The target is a cupin domain protein of the (S)-ureidoglycine aminohydrolase type, from Chloroflexota. Its binding site spans several strands, adjoining loops and a short helical stretch, and the binder is a nanobody of 114 residues. Nothing here rests on measurement: structures and outcomes alike are computed.

Target sequence: MSNQDGLIRSIDPHSAVLDSWPITERDILQGTPAASGKVLWQSDNQCLLNGVWSCTPGSFEFDFTWDETIYFINGRVEISDESGHSQIYNGGDYIHITKGTKTVWKVKQKILKVFYIRSDDPVVF

Starting nanobody: QVQLVESGGGLVQAEGSLRLSCLVSGDISNVLAIGWYRQAPGKQREFVARIKSDGSIDYADSVRGRFTISKDNSKKTLYLQMGSLQPEDTAVYYCRLISSGFYWGQGTQVTVSS

Computed backbone of the complex, before any changes:
Amino acid sequence: MSNQDGLIRSIDPHSAVLDSWPITERDILQGTPAASGKVLWQSDNQCLLNGVWSCTPGSFEFDFTWDETIYFINGRVEISDESGHSQIYNGGDYIHITKGTKTVWKVKQKILKVFYIRSDDPVVF
Amino acid sequence: QVQLVESGGGLVQAEGSLRLSCLVSGDISNVLAIGWYRQAPGKQREFVARIKSDGSIDYADSVRGRFTISKDNSKKTLYLQMGSLQPEDTAVYYCRLISSGFYWGQGTQVTVSS
């Protein structure tokens, strides 16, 4: 099925109803971060997708098994990786996280972001 | 700055026991988690056990019931008591600490012979 070929799709990230995408409890390091999101579009082989994601304050680990480009709409998060890089990101920041990066996220103020994922394998939330 | 030094690895017979230690030095005032990972030859590093800042403990399914993680804050030492060891447990074991950054130790080799 070639759904949406040539169609324009949109989400208003500020008003969209987001589905719960719970963070695996083992990956939670502090607090009770609660993530939610919605896919805007996904390719037929499920390896490319974009959407909206939100997360409440707390800390968790995330191992990126895909490449992800992120624009932060609002919020405040510190993201650290195994190379020693650690930086605080805020609304307006635009970043790319390469497949294989092991991170810790410390969400300080509720995050709202849009993302684009490129994966070697089908992605299911 | 944090440094982690593992010790206690070695060669042990199947069904045997071994205790690993990880000495922590430097600033540990804001530790979120401390734990153990392992890497067998030709495989990716995998989670073993962890103590979170709230005192809760997580184990990988493959070691639950056989391994016990503990710490002694006065000695700044993390332990992994490994029991009922099997050849599949052969790996380099790494201590890991998460605070303001990520910290890994150098690793200690555990070899379980059949």

Residues are numbered sequentially along each chain, not by an antibody scheme. In the starting model, the binder's CDR3 lies across the strands. Its I98 rests on target L29, E61 and V104, its R96 forms a salt bridge with E61, and its F102 covers a patch around target E82. From CDR2, R50 and K52 hydrogen-bond to the target backbone between E25 and I28, while L32 of CDR1 meets target Q30. Each trial mutates the best design so far, called the parent.

Trial 1 combines D58->Y in CDR2 with I98->K in CDR3, and the nanobody is predicted to bind less readily. D58 only grazes target R26 in the parent, whereas I98 sits against the nonpolar target residues L29 and V104. A lysine there might pair with target E61 but would bring charge into a greasy patch. The variant has no reliable pose, so neither mutation can be singled out.

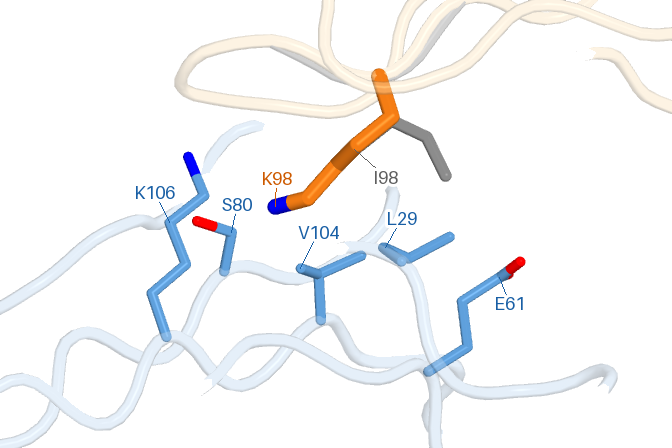
I98->K laid onto the parent's pose, with the old side chain gray, the new one orange, and target L29, E61, S80, V104 and K106 blue. Throughout, dashed lines are the polar contacts of just the one model drawn; the description keeps to bonds found in a majority of the models.

In trial 2, the I98->F and S99->N variant is predicted to bind more weakly than the parent. Binder S99 reaches target K106 through its backbone, which asparagine could also do. The bulkier ring at position 98 is thus the likelier cause, though the model cannot place this variant with confidence.

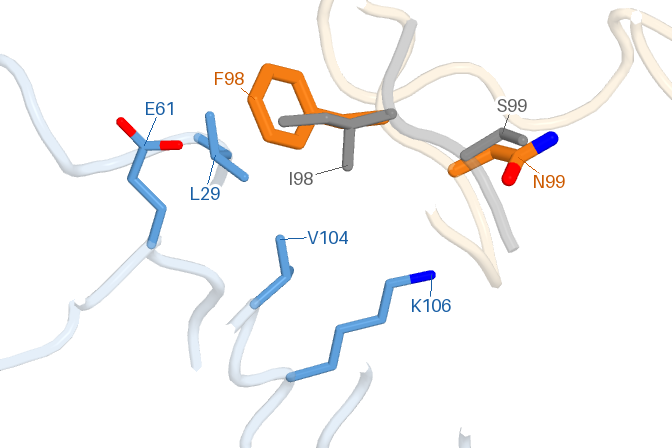
I98->F and S99->N beside target L29, E61, V104 and K106.

Trial 3 pairs R50->I in CDR2 with S100->D in CDR3, and the calculation suggests far better binding. R50 gives up a salt bridge to target E61, a hydrogen bond to the R26 backbone and contact with L29, while isoleucine merely brushes E61. Elsewhere, binder D58 gains a salt bridge to target R26. Removing a positive charge near R26 may favor that pairing, and D100 may add some attraction to target K106, which it scarcely reaches. The two effects cannot be separated, and both mutations enter the parent.

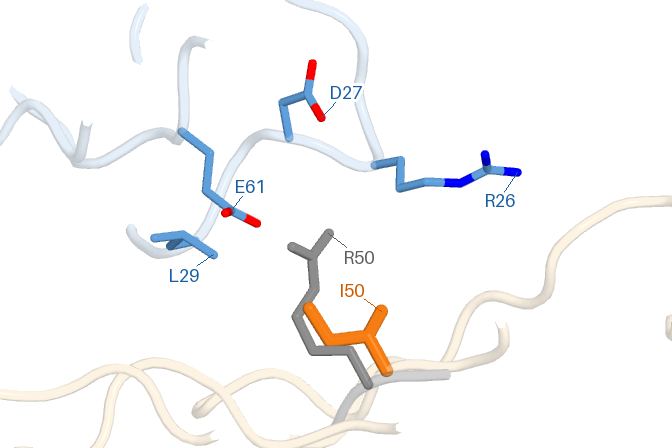
R50->I among target R26, D27, L29 and E61.

In the model for trial 4, F102->I in CDR3 appears to leave the nanobody better at binding. Isoleucine keeps the contacts with target D81, E82 and V104 and drops those with S80 and T103. Binder W104 also recovers a hydrogen bond to E82, seen at the start but absent from the parent. The smaller side chain may let this edge of the interface settle more comfortably, and it is carried forward.

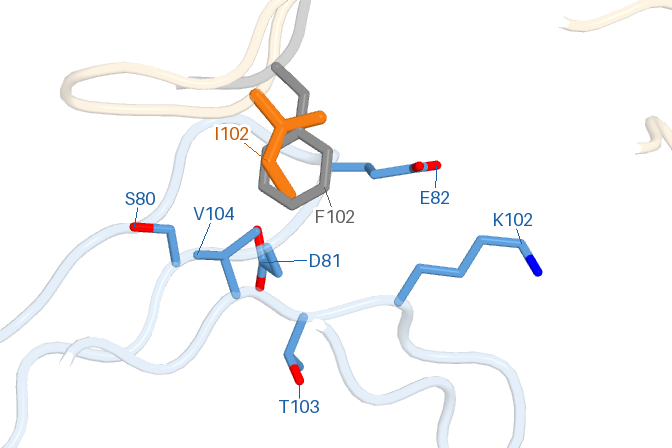
F102->I with target S80, D81, E82, K102, T103 and V104.

Trial 5 tests I98->F alone, which is predicted to come out far behind the parent. The ring touches the same target residues, L29, E61 and V104. Binder Y37 even gains a hydrogen bond to E61, and I102 a contact with target S80. However, target R26 loses its bonds to binder K52, D58 and Y59. Extra bulk at the center seems to shift the nanobody at the expense of CDR2.

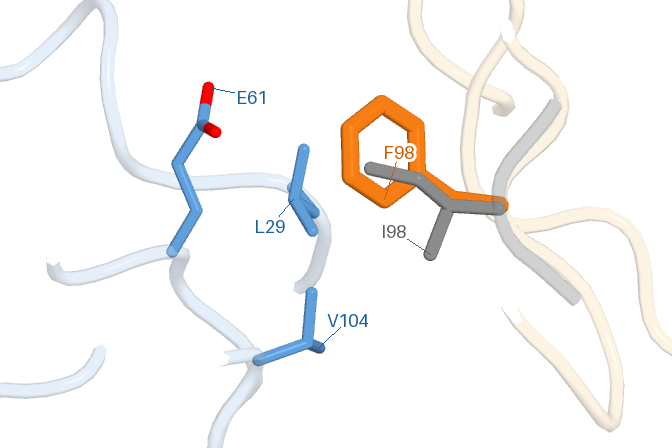
I98->F against target L29, E61 and V104.

With D58->N and S99->E, in trial 6, the nanobody is expected to bind worse. E99 retains the backbone hydrogen bond to target K106. N58 still lies against target R26 but cannot form a salt bridge, and the backbone bond from binder Y59 to R26 disappears. These losses plausibly outweigh the relief of no longer having binder R64 close to the like-charged R26.

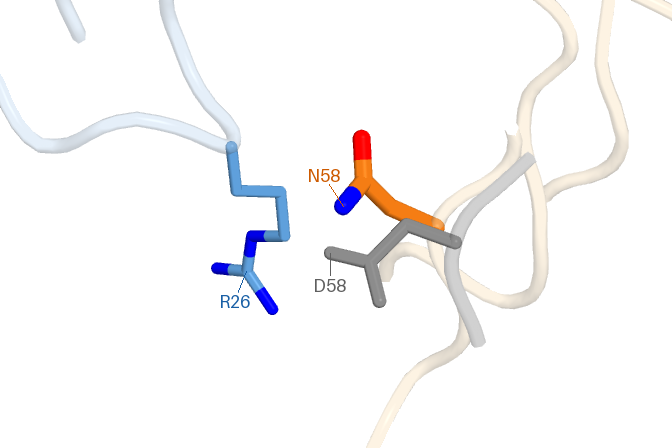
D58->N next to target R26.

Trial 7 introduces L32->E in CDR1, and the modelled nanobody binds far less readily. Leucine nestles against target L29, Q30 and K106. Glutamate keeps the K106 contact and hydrogen-bonds to target S59, but it leaves L29 and Q30, and binder W104 loses its bond to target E82. A nearby lysine is apparently not enough to make this a good place for an acid.

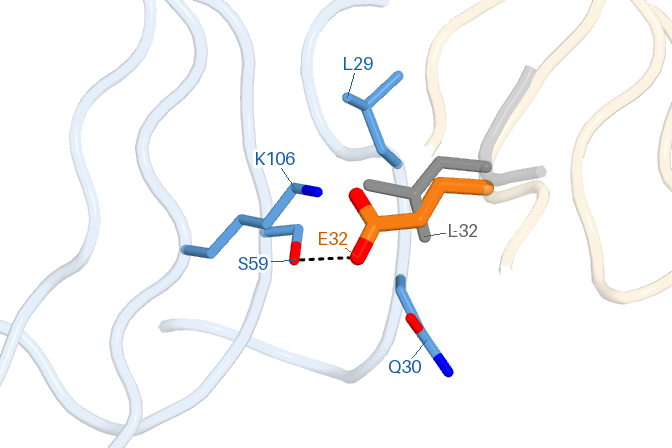
L32->E with target L29, Q30, S59 and K106.

The variant of trial 8, with I50->L and S99->G, is expected to bind on par with the parent, which stays. Position 50 trades faint contact with target L29 and E61 for faint contact with R26. Glycine preserves the backbone bond to target K106, suggesting that the serine side chain contributes little.

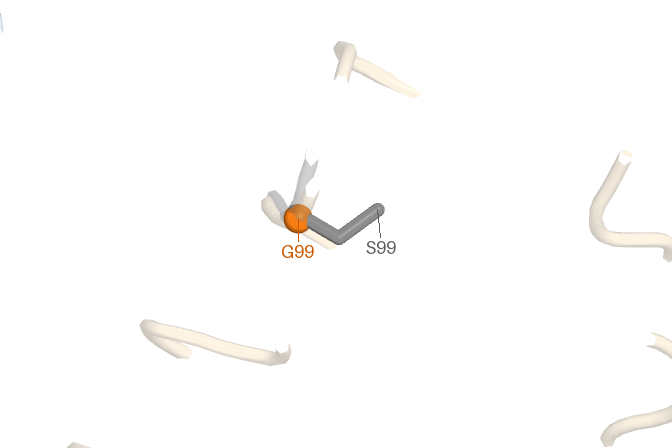
S99->G, with no target residue close enough to be drawn.

Modelling I50->L alone, in trial 9, suggests unchanged binding. Leucine again only skims target R26. Neither isomer makes much contact, which may be why the two are interchangeable here, and the parent keeps isoleucine.

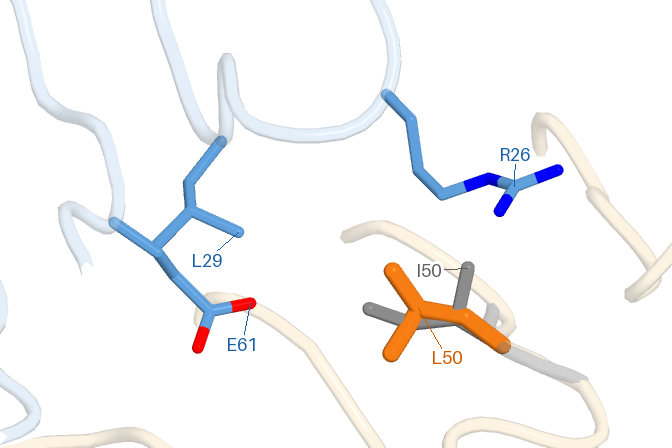
I50->L near target R26, L29 and E61.

In trial 10, A33->M in CDR1 and Y59->W in CDR2 appear to leave modelled binding no better or worse. Methionine settles onto target L29, which alanine hardly reaches, while W59 lacks the backbone hydrogen bond to target R26. A gain may cancel a loss, or both may be unimportant. Neither mutation is kept.

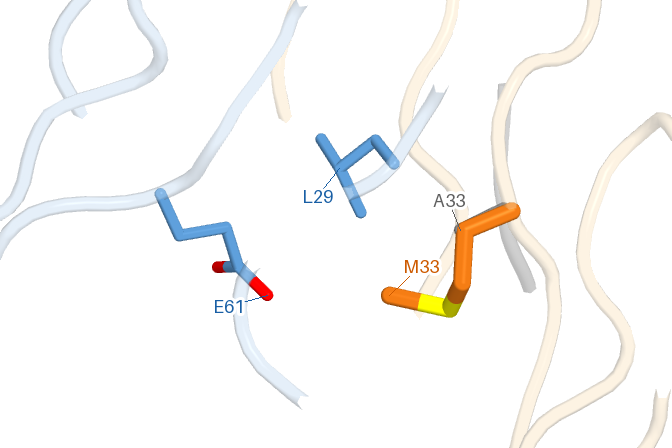
A33->M beside target L29 and E61.

Trial 11 tests L32->F with D58->P, a pair predicted to fall far behind the parent. No dependable pose emerges. Proline cannot supply the salt bridge to target R26 and constrains the backbone, while phenylalanine may crowd target L29, Q30 and K106. Either could be responsible.

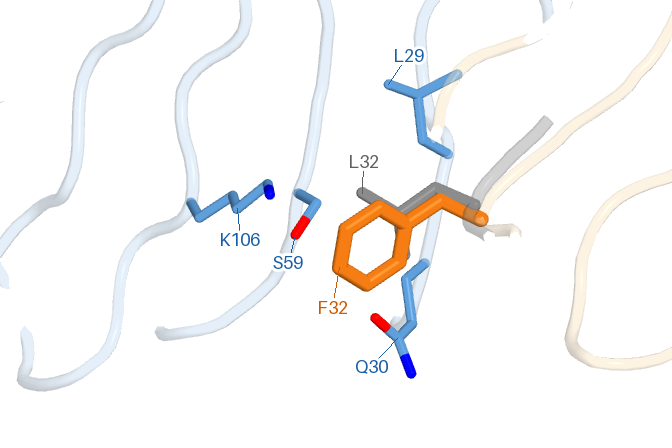
L32->F among target L29, Q30, S59 and K106.

If L32->N is made, as in trial 12, the nanobody is expected to bind far worse. Asparagine is close to leucine in size and hydrogen-bonds to target Q30 and K106, but leucine's packing against those residues and L29 is gone. Together with the glutamate result, this implies that nonpolar contact is worth more here than added hydrogen bonds.

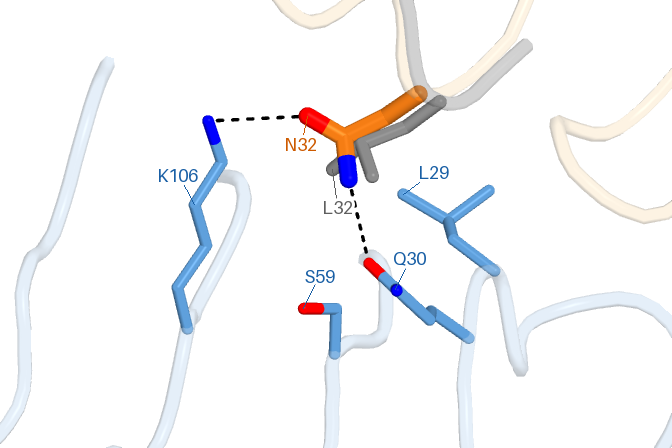
L32->N with target L29, Q30, S59 and K106.

Trial 13 makes K52->H in CDR2, and the nanobody is computed to bind far less readily. In the parent, lysine lies along target I28 and hydrogen-bonds to the backbone of E25, R26 and I28. Its flexible chain and charged tip suit a cluster of carbonyl oxygens. Histidine, shorter and mostly neutral, probably cannot do the same, although the variant's placement is too uncertain to show this.

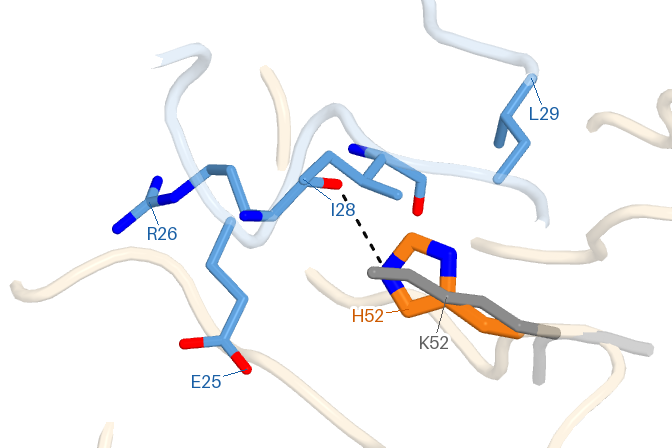
K52->H facing target E25, R26, I28 and L29.

The K52->F and D58->Y variant of trial 14 is predicted to bind much more weakly than the parent. It also lacks a trustworthy pose. The two aromatic residues remove both the amine that bonds to the target backbone and the acid that pairs with target R26, which likely undoes the hold of CDR2.

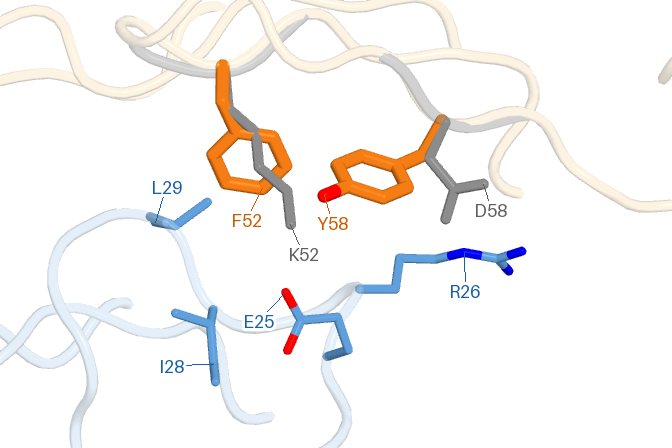
K52->F and D58->Y laid onto the parent's pose, with target E25, R26, I28 and L29.

For I98->A with S99->T, in trial 15, the calculation suggests far poorer binding. The model finds no convincing arrangement. Threonine could in principle keep the backbone bond to target K106, but alanine would leave a gap over target L29 and V104. Position 98 seems to need a close fit, since variants with larger, smaller and charged residues all fare worse.

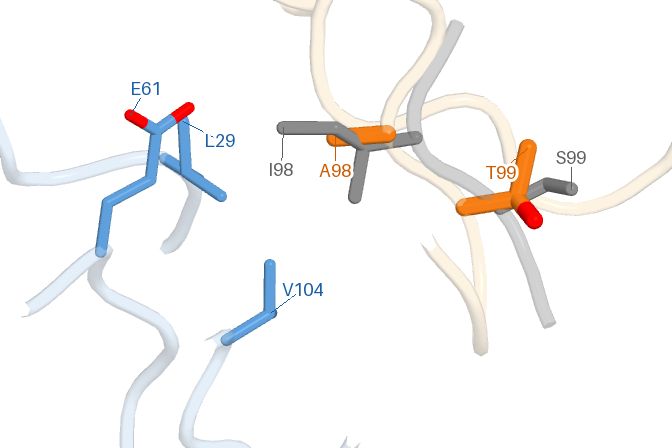
I98->A and S99->T beside target L29, E61 and V104.

In the model for trial 16, I34->V in CDR1 and G101->L in CDR3 appear to improve binding. Position 34 has no consistent contact with the target before or after. G101 has none either, but leucine reaches target G84 and S86, extending the interface along a strand where the target's glycine leaves room for close approach. This is the likelier source of the gain, though it is not tested alone. Both mutations join the parent.

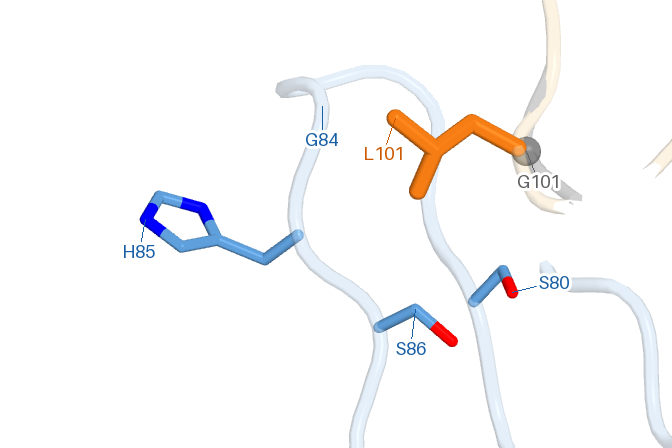
G101->L with target S80, G84, H85 and S86.

Trial 17 tests K52->E with R96->H, and the prediction puts it far behind the parent. Glutamate cannot donate lysine's hydrogen bonds to the target backbone, and histidine is a poor substitute in the salt bridge from CDR3 to target E61. Both losses probably matter, but there is no credible pose to confirm either.

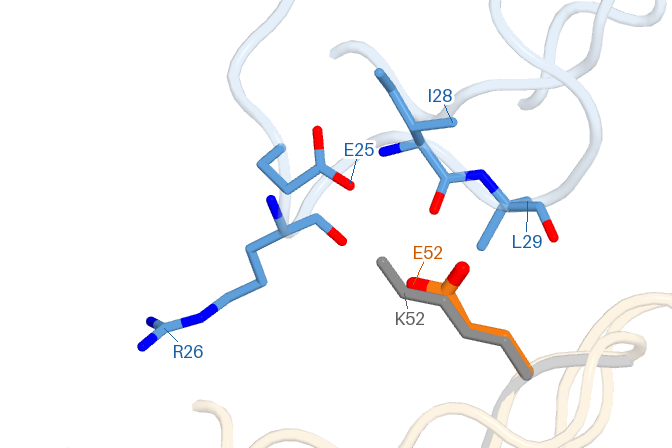
K52->E laid onto the parent's pose, near target E25, R26, I28 and L29.

With I28->T in the binder's CDR1, in trial 18, the nanobody is expected to bind equally well. Neither side chain makes lasting contact with the target, which fits the indifference to polarity. The parent is retained.

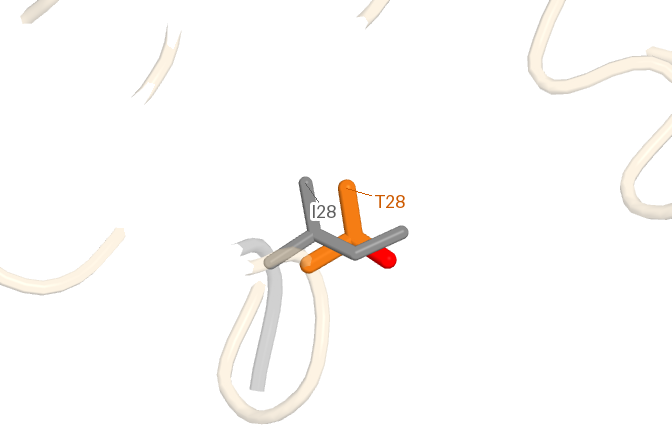
Binder I28->T, with no target residue near enough to be drawn.

Trial 19 makes Y59->L in CDR2, and the nanobody is predicted to bind as before. The hydrogen bond to target R26 comes from the binder's backbone and survives, so the tyrosine ring seems dispensable. The mutation is not adopted.

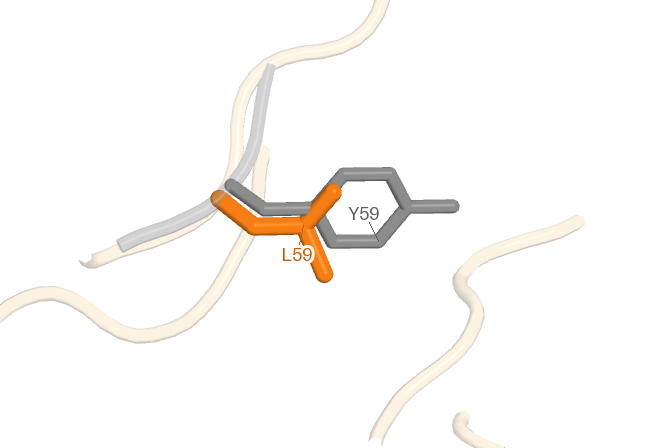
Y59->L, with no target residue within drawing distance.

The best design overall is that of trial 16, carrying I34->V, R50->I, S100->D, G101->L and F102->I. It is predicted to bind far better than the starting nanobody, and its interface is modelled with confidence.

Final nanobody: QVQLVESGGGLVQAEGSLRLSCLVSGDISNVLAVGWYRQAPGKQREFVAIIKSDGSIDYADSVRGRFTISKDNSKKTLYLQMGSLQPEDTAVYYCRLISDLIYWGQGTQVTVSS

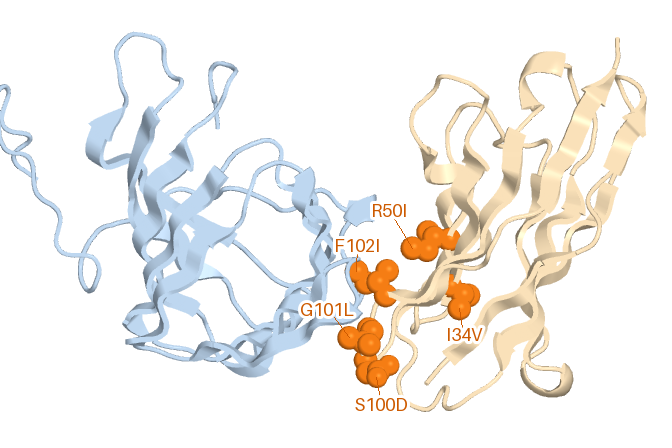
The final complex, with the target pale blue, the binder pale orange and side chains that differ from the start as orange spheres.

Against this target, the predictions favor a binder with medium-sized aliphatic side chains at its packing positions: I98 over target L29 and V104, L32 against target L29, Q30 and K106, I102 beside target E82, and probably L101 on target G84 and S86. Around these, they favor specific polar partners: binder K52 for the target backbone from E25 to I28, D58 for R26, R96 for E61 and W104 for E82. Isoleucine or leucine suits binder position 50, though the gain from replacing arginine is seen only alongside D100. Binder positions 59 and 99 act through their backbones and allow some variation.

The changes to avoid are polar residues at binder position 32, an aromatic ring at 98 (and probably a charged or very small residue there), replacement of K52, and, on the evidence of paired mutations, loss of the acid at 58.